User: The target is a heme-binding protein from Agrobacterium.

Target sequence: MRLFLAGGAMILSATGVAAAETKQFLTLADATTMAEACLKHQSKAKYKPINVVIVDDGGNIVLTNRQDGACKACGDIAESKARTAALFDDATRSFELKAYGKNKDGEAAEMPGIALVPGLIAFPGGVPIHSGGTVIGGIGVSGASGDEDEQCAIAAIGAFQASQH

Starting minibinder: RRLRAASADGEYALFGPDVLADFTPEELRGVVEHYLTVPEPYGGLSDDEKAEVFARALGVDVEDFKELVEEIRAAESTAEKDAIAREFLD

Predicted complex (target, then binder):
């Protein structure tokens, strides 16, 4: 459309057009960078073999990498962690606190039933992926301890953010 | 290497001092920028609790992490943020 923004031409009616929200999406190249960073971290830290899953903002798998010897359920668990993180825009550790409270500090669970939501993972290892302050996906890691899984996810996030310029 | 169960005082360097040595300045800046962009409250966590989660994942003291966060928040360019992260890794 050629606009000569004079008078009525500058006034594009808001009634006829709704501007679509611009949203970045997670590319396979981004997911590859993240998975490699997590697997490099695991190799140096020498914790148990893991499965890394990266999903987009709709919870669709972009990449899954399974190390040899990762537990049989770890692919499904890592995917659920990634989806939980992406769809709720929150680390899966947060749902552990909601479901079970804080053991050290004795705080009661705020929402114990949340651990029963199908497909939700209520323990560490899932982290949302942000670009420009907006969630664009999630990363989930399973196979080691929850804390080790989360460390791997955080290393992946660091590598992703480093690549964004 | 210290494990969570091996913490003497409930203070736990999950991944030990060697974890941070694997980070480039850009990767550490990336973690801090992620910390700054995730929603508040972070799953019902206070600001202090959120900082503790990230500090534990990096194997650093939480007050050092908070200081790093504030320095990076105040920086005006990516190059300044990377320089801050580099000094922290020193």
């Amino acid at each position: 459309m050629r606009l000569f923004l004079a008078g009525g031409a500058m006034i594009l009616s808001a009634t006829g057009v709704a501007a679509a929200e611009t949203k970045q999406f997670l590319t396979l190249a981004d997911a590859t960078t993240m998975a490699e960073a997590c697997l490099k971290h695991q190799s140096k830290a020498k914790y148990k073999p893991i499965n890394v899953v990266i999903v987009d903002d709709g919870g669709n798998i972009v990449l899954t990498n399974r190390q040899d010897g990762a537990c049989k359920a770890c692919g499904d668990i890592a995917e659920s962690k990634a989806r939980t993180a992406a769809l709720f825009d929150d680390a899966t550790r947060s749902f552990e606190l909601k479901a079970y409270g804080k053991n050290k500090d004795g705080e009661a669970a705020e929402m114990p039933g949340i651990a029963l939501v199908p497909g939700l993972i209520a323990f560490p290892g899932g982290v949302p992926i942000h670009s420009g302050g907006t969630v664009i996906g999630g990363i989930g890691v399973s196979g080691a301890s929850g804390d080790e899984d989360e460390q791997c996810a955080i290393a992946a996030i660091g590598a992703f953010q480093a690549s964004q310029h | 290497r210290r494990l969570r169960a091996a913490s003497a005082d409930g203070e736990y360097a999950l991944f030990g001092p060697d974890v941070l040595a694997d980070f480039t300045p850009e990767e550490l800046r990336g973690v801090v920028e992620h910390y700054l962009t995730v929603p508040e409250p972070y799953g019902g966590l206070s600001d202090d609790e959120k900082a503790e989660v990230f500090a534990r994942a990096l194997g650093v003291d939480v007050e050092d992490f908070k200081e790093l966060v504030e320095e990076i928040r105040a920086a005006e360019s990516t190059a300044e943020k990377d320089a801050i992260a580099r000094e922290f890794l020193d």

All structures and binding outcomes here are computed predictions, with no experiment behind them.

The first trial is Y42G, at a binder loop residue that rests against the target's A91. Would Y42G be a step backward for this binder?

Reply: Yes, predicted binding worsens, and the starting design remains the incumbent. The variant cannot be placed on the target with confidence. Glycine removes the whole aromatic side chain and makes the backbone more flexible, so the loop probably loses both contact surface and shape.

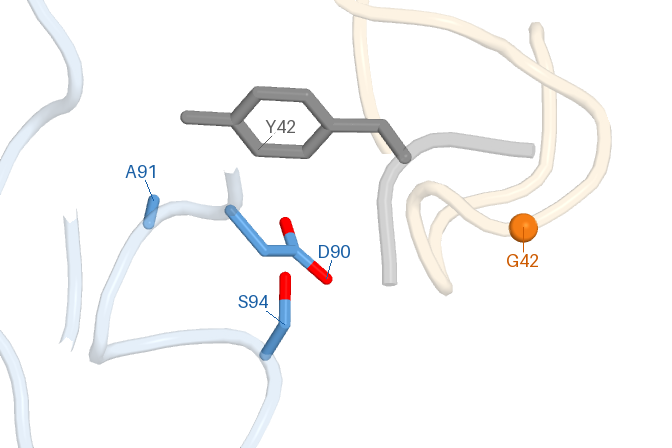
Y42G near target D90, A91 and S94, with the old side chain in gray, the new residue in orange and target residues in blue. The close-ups each come from a single predicted structure, whose polar contacts are dashed; some don't hold up in repeat predictions, and the text doesn't count them.

User: Binder R1 has no stable target contact, while E26 in helix 1 touches target A162. Can I order R1F/E26D without worrying about losing binding?

Reply: No, binding is predicted to drop, so the incumbent stays. No reliable bound structure emerges. The shorter aspartate may fail to reach target A162, but its effect cannot be separated from that of the new phenylalanine.

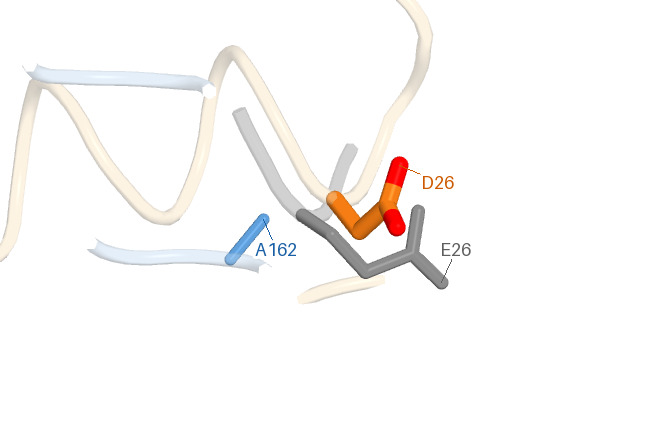
E26D beside target A162.

User: Binder H34 in helix 1 lies against target P128 and I157, and E49 in helix 2 forms a salt bridge with target K102. Would H34M/E49K likely compromise the binder's hold on the target?

Reply: Yes, the predicted hold weakens, and neither edit is kept. The variant's placement is uncertain. E49K would put a positive charge opposite target K102, turning attraction into repulsion, though losing the ring at binder position 34 could also matter.

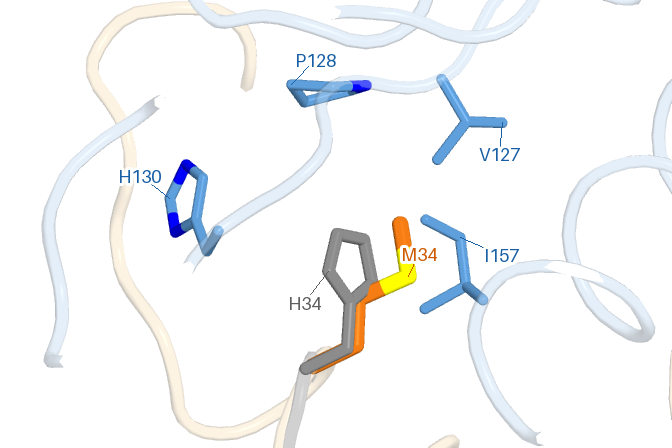
H34M, overlaid on the earlier pose, with target V127, P128, H130 and I157.

User: Binder G30 in helix 1 only grazes target G158, Q161 and A162. What does G30A do to the binder's affinity?

Reply: It lowers the predicted affinity, leaving the incumbent in place. There is no dependable pose to inspect, but the edit adds only a methyl group. The binder and target helices may approach too closely here to leave room for it.

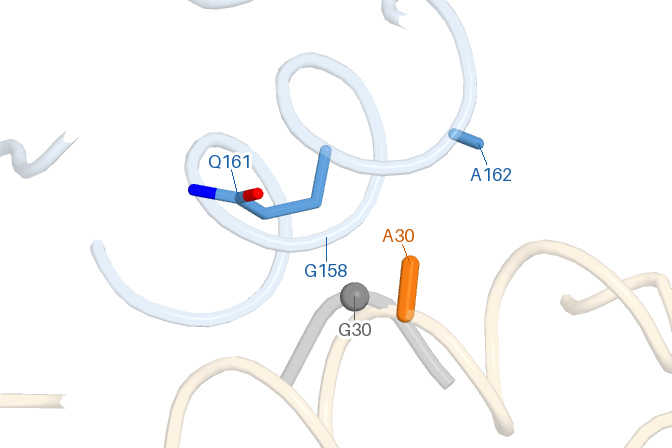
G30A with target G158, Q161 and A162.

User: Among the binder's loop residues, F15 has no consistent target contact and F23 leans on target A155. Does F15Y/F23H weaken or strengthen binding?

Reply: Neither; predicted binding is about steady, and the incumbent stays. The binder shifts, and neither new side chain keeps a lasting contact. Binder V19 leaves target H41, and binder T37 loses a hydrogen bond to target H130. Meanwhile, binder F54 reaches target I154, and binder R56 moves away from the similarly charged target R93. These changes plausibly cancel.

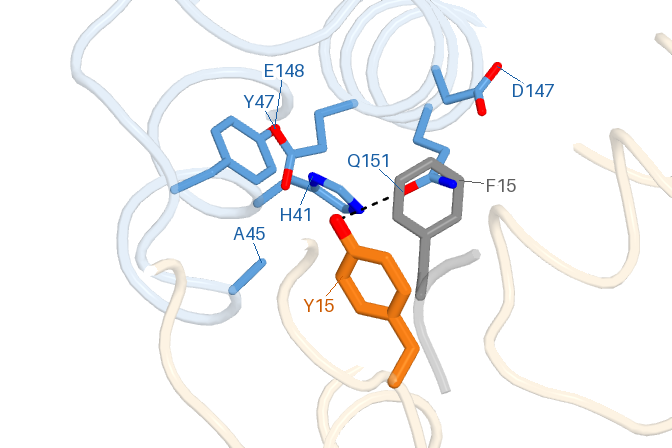
F15Y with target residues including H41, D147, E148 and Q151.

User: Back to binder E49 and its salt bridge with target K102: can the E49D variant out-bind the incumbent?

Reply: No, it roughly ties in the predictions and is not carried forward. Aspartate keeps the bridge, although the pose shifts and binder V19, T37 and P39 lose contacts with target H41, H130 and D89, respectively. Negative charge seems to matter more here than side-chain length.

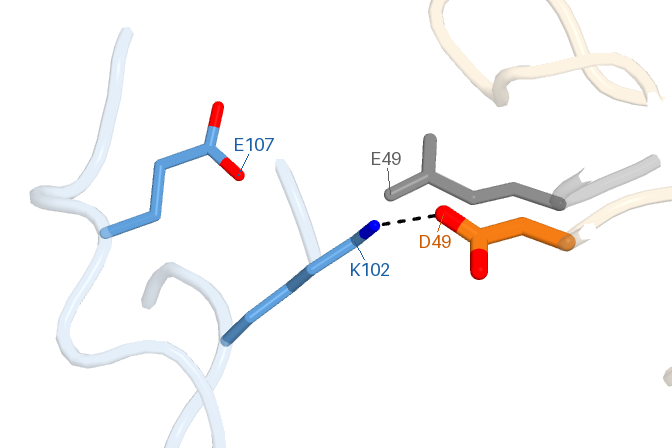
E49D near target K102 and E107.

User: Binder E27 in helix 1 touches target G158 and A159, and V53 in helix 2 touches target R93. Would E27G/V53L be a step backward?

Reply: Yes, modelled binding worsens, and the starting design is still the incumbent. No trustworthy arrangement of the complex is found. Glycine could remove packing and loosen helix 1, while leucine could crowd target R93; either or both may be responsible.

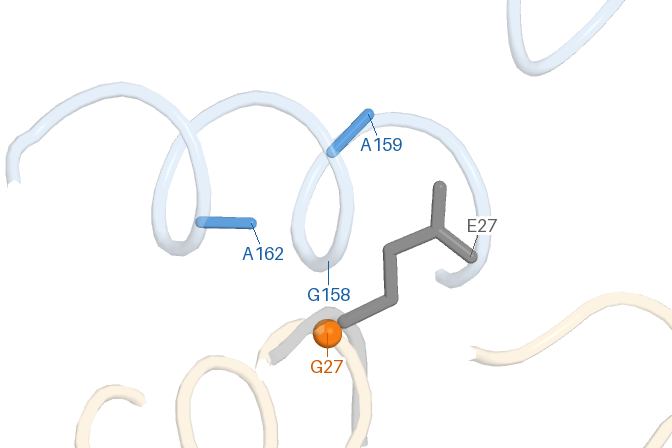
E27G with target G158, A159 and A162.

User: Binder P41, just before Y42 in the loop, makes no steady contact with the target. Can I order P41A without worrying about losing binding?

Reply: Yes, going by the predictions, binding should improve, and P41A joins the incumbent. The backbone of binder A41 hydrogen bonds to the backbone of target A91. Proline lacks an amide hydrogen and restricts the chain, so replacing it probably permits this pairing. Binder Y42 gains a backbone hydrogen bond with target D90, and binder F54 meets target I154. In exchange, binder T37 loses its hydrogen bonds to target H130, and binder P39 leaves target D89.

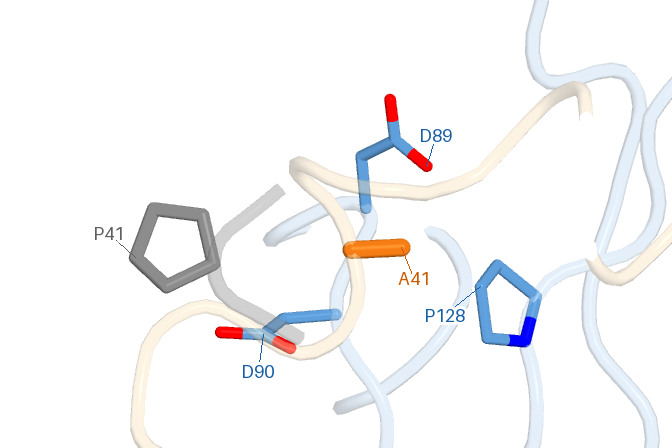
P41A near target D89, D90 and P128, with the old binder overlaid on the new pose.

User: Binder H34 now rests on target I157, and the binder's loop residue E40 brushes target D90. Would H34D/E40S likely compromise the hold on the target?

Reply: Yes, the predicted hold is far weaker, and both edits are dropped. The variant has no convincing bound position. Placing a charged aspartate against hydrophobic target I157 is probably costly, although E40S may share the blame.

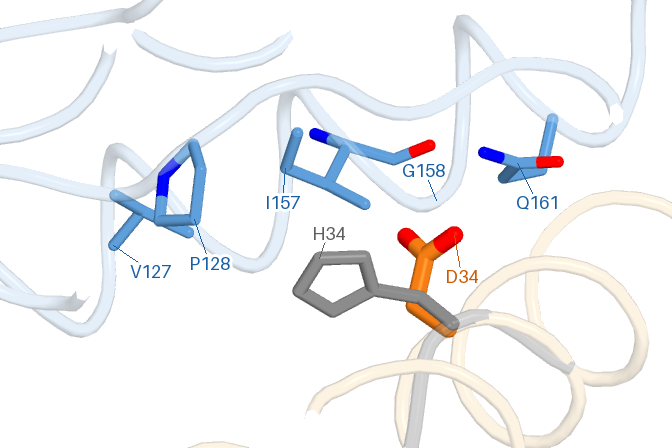
H34D, overlaid on the earlier pose, with target V127, P128, I157, G158 and Q161.

User: In the incumbent, binder F15 lies against target E148 and Q151, and F54 in helix 2 against target I154. What does F15D/F54W do to affinity?

Reply: It sharply lowers the predicted affinity, so the incumbent stands. The structure is too uncertain to assign contacts. Aspartate could be repelled by target E148, and tryptophan could be too bulky beside target I154, but this trial cannot distinguish the two.

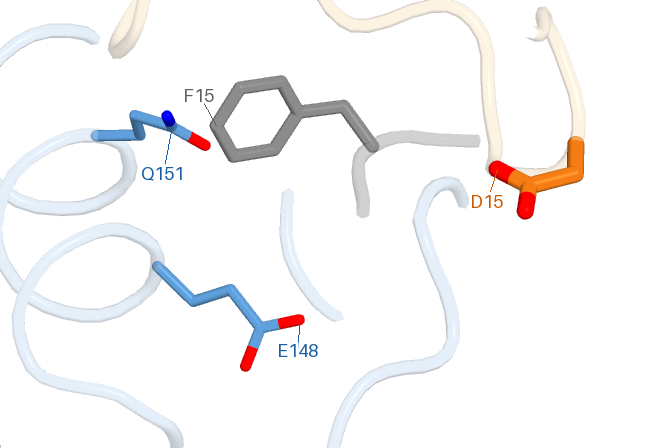
F15D, overlaid on the earlier pose, with target E148 and Q151.

User: Binder A41 pairs its backbone with target A91. Binder Y42 also touches that alanine and has a backbone hydrogen bond with target D90. Does A41H/Y42L weaken or strengthen binding?

Reply: It greatly weakens predicted binding, and neither edit is kept. No reliable pose results. Histidine may crowd the closely paired backbones, and leucine may be a poor substitute for the flat tyrosine ring. The latter would agree with Y42G, though neither edit is isolated here.

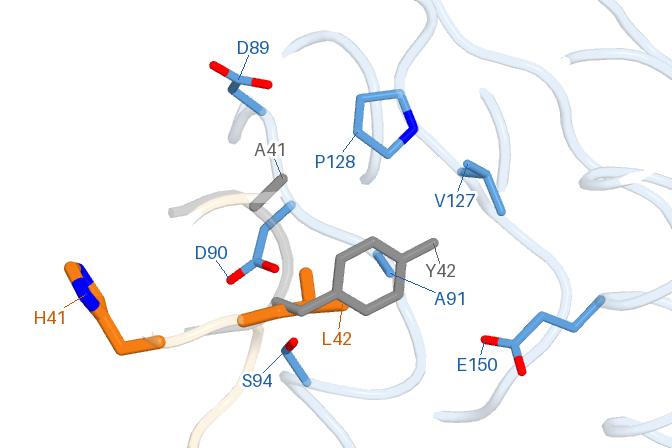
A41H/Y42L, overlaid on the earlier pose, with target residues including D90, A91, V127, P128 and E150.

User: Binder H34 touches target I157, while the binder's loop residue S77 has no regular partner on the target. Can the H34F/S77T variant out-bind the incumbent?

Reply: Yes, it is predicted to, and it becomes the incumbent. Binder F34 contacts both V127 and I157 on the target, whereas T77 makes no lasting contact. Binder Y42 gains packing against target R93 and a hydrogen bond to target E150, although binder E40 comes near the like charge of target D89. A nonpolar ring suiting this hydrophobic patch is the likeliest explanation, but H34F is not tested alone.

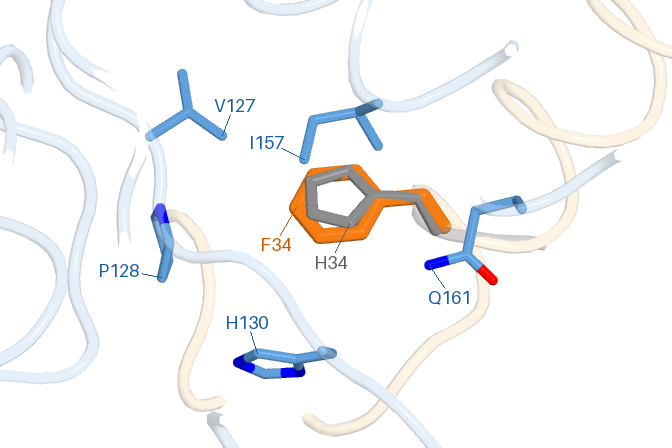
H34F among target V127, P128, H130, I157 and Q161.

User: Binder F23 sits against target A155. Would F23W be a step backward?

Reply: No, in predicted binding it is more like standing still, so F23 stays. Tryptophan touches the same alanine. Binder E26 picks up target A162 while binder E27 lets go of target A159. The larger ring apparently finds little extra surface to cover.

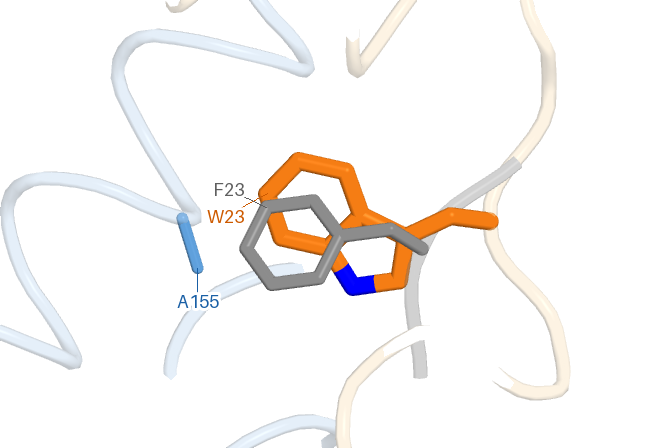
F23W beside target A155.

User: The binder's loop residue V38 contacts target H130. Can I order V38Y without worrying about losing binding?

Reply: Yes, binding is expected to improve, and V38Y is carried forward. Tyrosine still lies against target H130, and its ring may cover the histidine better than valine does. Binder E40 also reaches that histidine, and binder R56 settles against target D147 while nearing the positive target R93. Binder E27 and Y42 lose their packing with target G158 and R93, respectively.

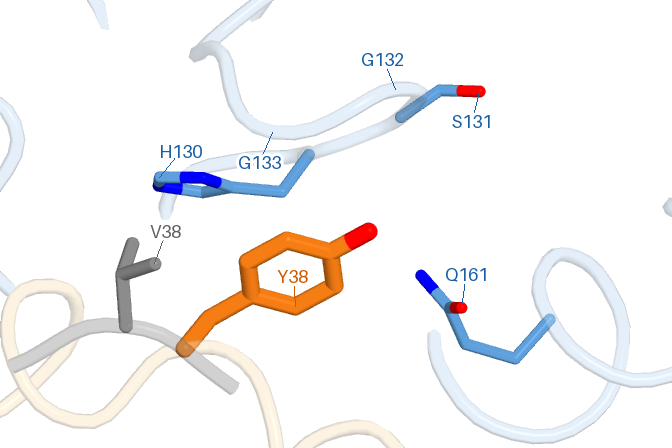
V38Y with target H130, S131, G132, G133 and Q161.

User: Binder L3, in a loop near the N-terminus, has no persistent target contact. Would L3Y likely compromise the hold?

Reply: Yes, the computed hold weakens, so L3 is retained. Tyrosine does not engage the target either. Binder D18 gains a contact with target K44, and binder R56 loses its packing against target D147, but these changes do not clearly explain the result.

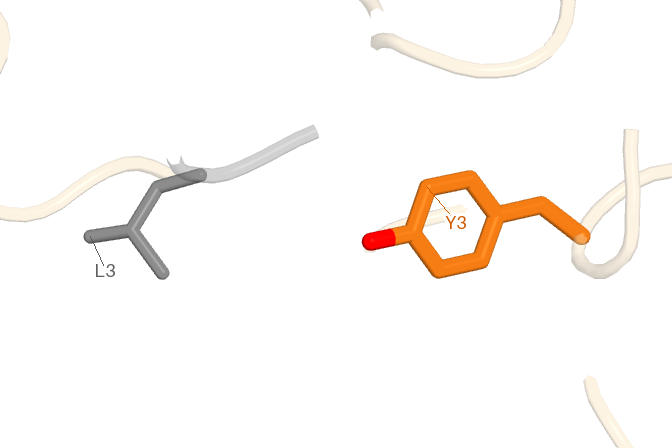
L3Y, with no target residue close enough to be drawn.

User: Neither K50 in the binder's helix 2 nor L89 in its helix 4 consistently touches the target. What does K50R/L89K do to affinity?

Reply: It raises the predicted affinity, and both edits enter the incumbent. Neither new residue makes a stable target contact, and the only added contact is between binder Y38 and target G133. An indirect effect on the binder's fold is possible, but the cause is unclear.

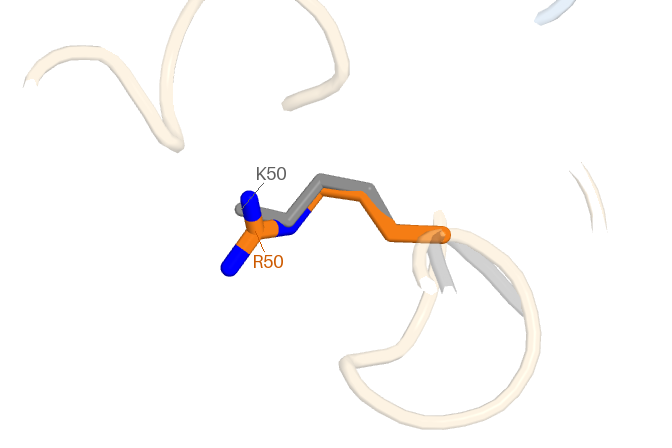
K50R, with no target residue near enough to appear.

User: Which design is best overall?

Reply: The one carrying H34F/V38Y/P41A/K50R/S77T/L89K. It is predicted to bind far better than the starting design, with a confidently modelled interface.

Final sequence: RRLRAASADGEYALFGPDVLADFTPEELRGVVEFYLTYPEAYGGLSDDERAEVFARALGVDVEDFKELVEEIRAAETTAEKDAIAREFKD

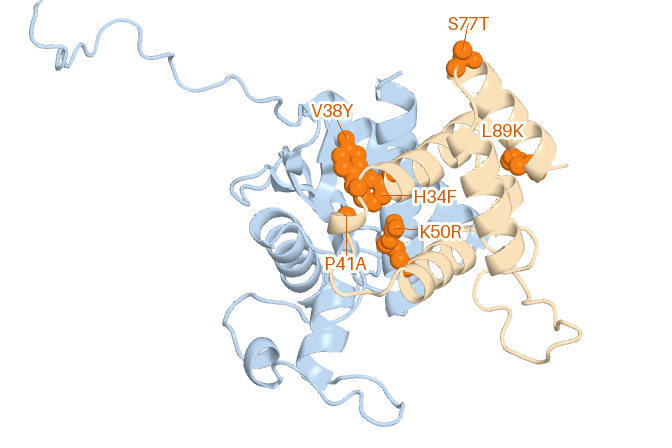
The whole final complex, with the target in pale blue, the binder in pale orange and side chains that differ from the start as orange spheres.

User: What does this target want from a binder?

Reply: The predictions favor aromatic and nonpolar side chains over the target's strand and neighboring helix. Binder F34 covers target V127 and I157, and binder Y38 lies on target H130 and G133. Binder V31, F54 and A57 gather around target I154.

They also favor a loop that fits closely enough for backbone hydrogen bonds, from binder A41, G43 and G44 to target A91, D90 and S94, respectively. Alanine serves better than proline at binder position 41. Tyrosine suits position 42, where it both packs and hydrogen bonds to target E150. Glycine is preferred at position 30, probably for lack of room.

Around this core, complementary charges pair binder E49 with target K102, binder R56 with target D147, and binder E27 with target K40. Aspartate does about as well at binder position 49, as does tryptophan at 23.

The predictions argue against removing the binder's Y42 ring, enlarging G30, or making the unexplained L3Y edit. Aspartate at binder position 15 or 34, lysine at 49, glycine at 27, and extra bulk at 41, 53 or 54 also look risky, though each of those warnings comes from a pair of edits.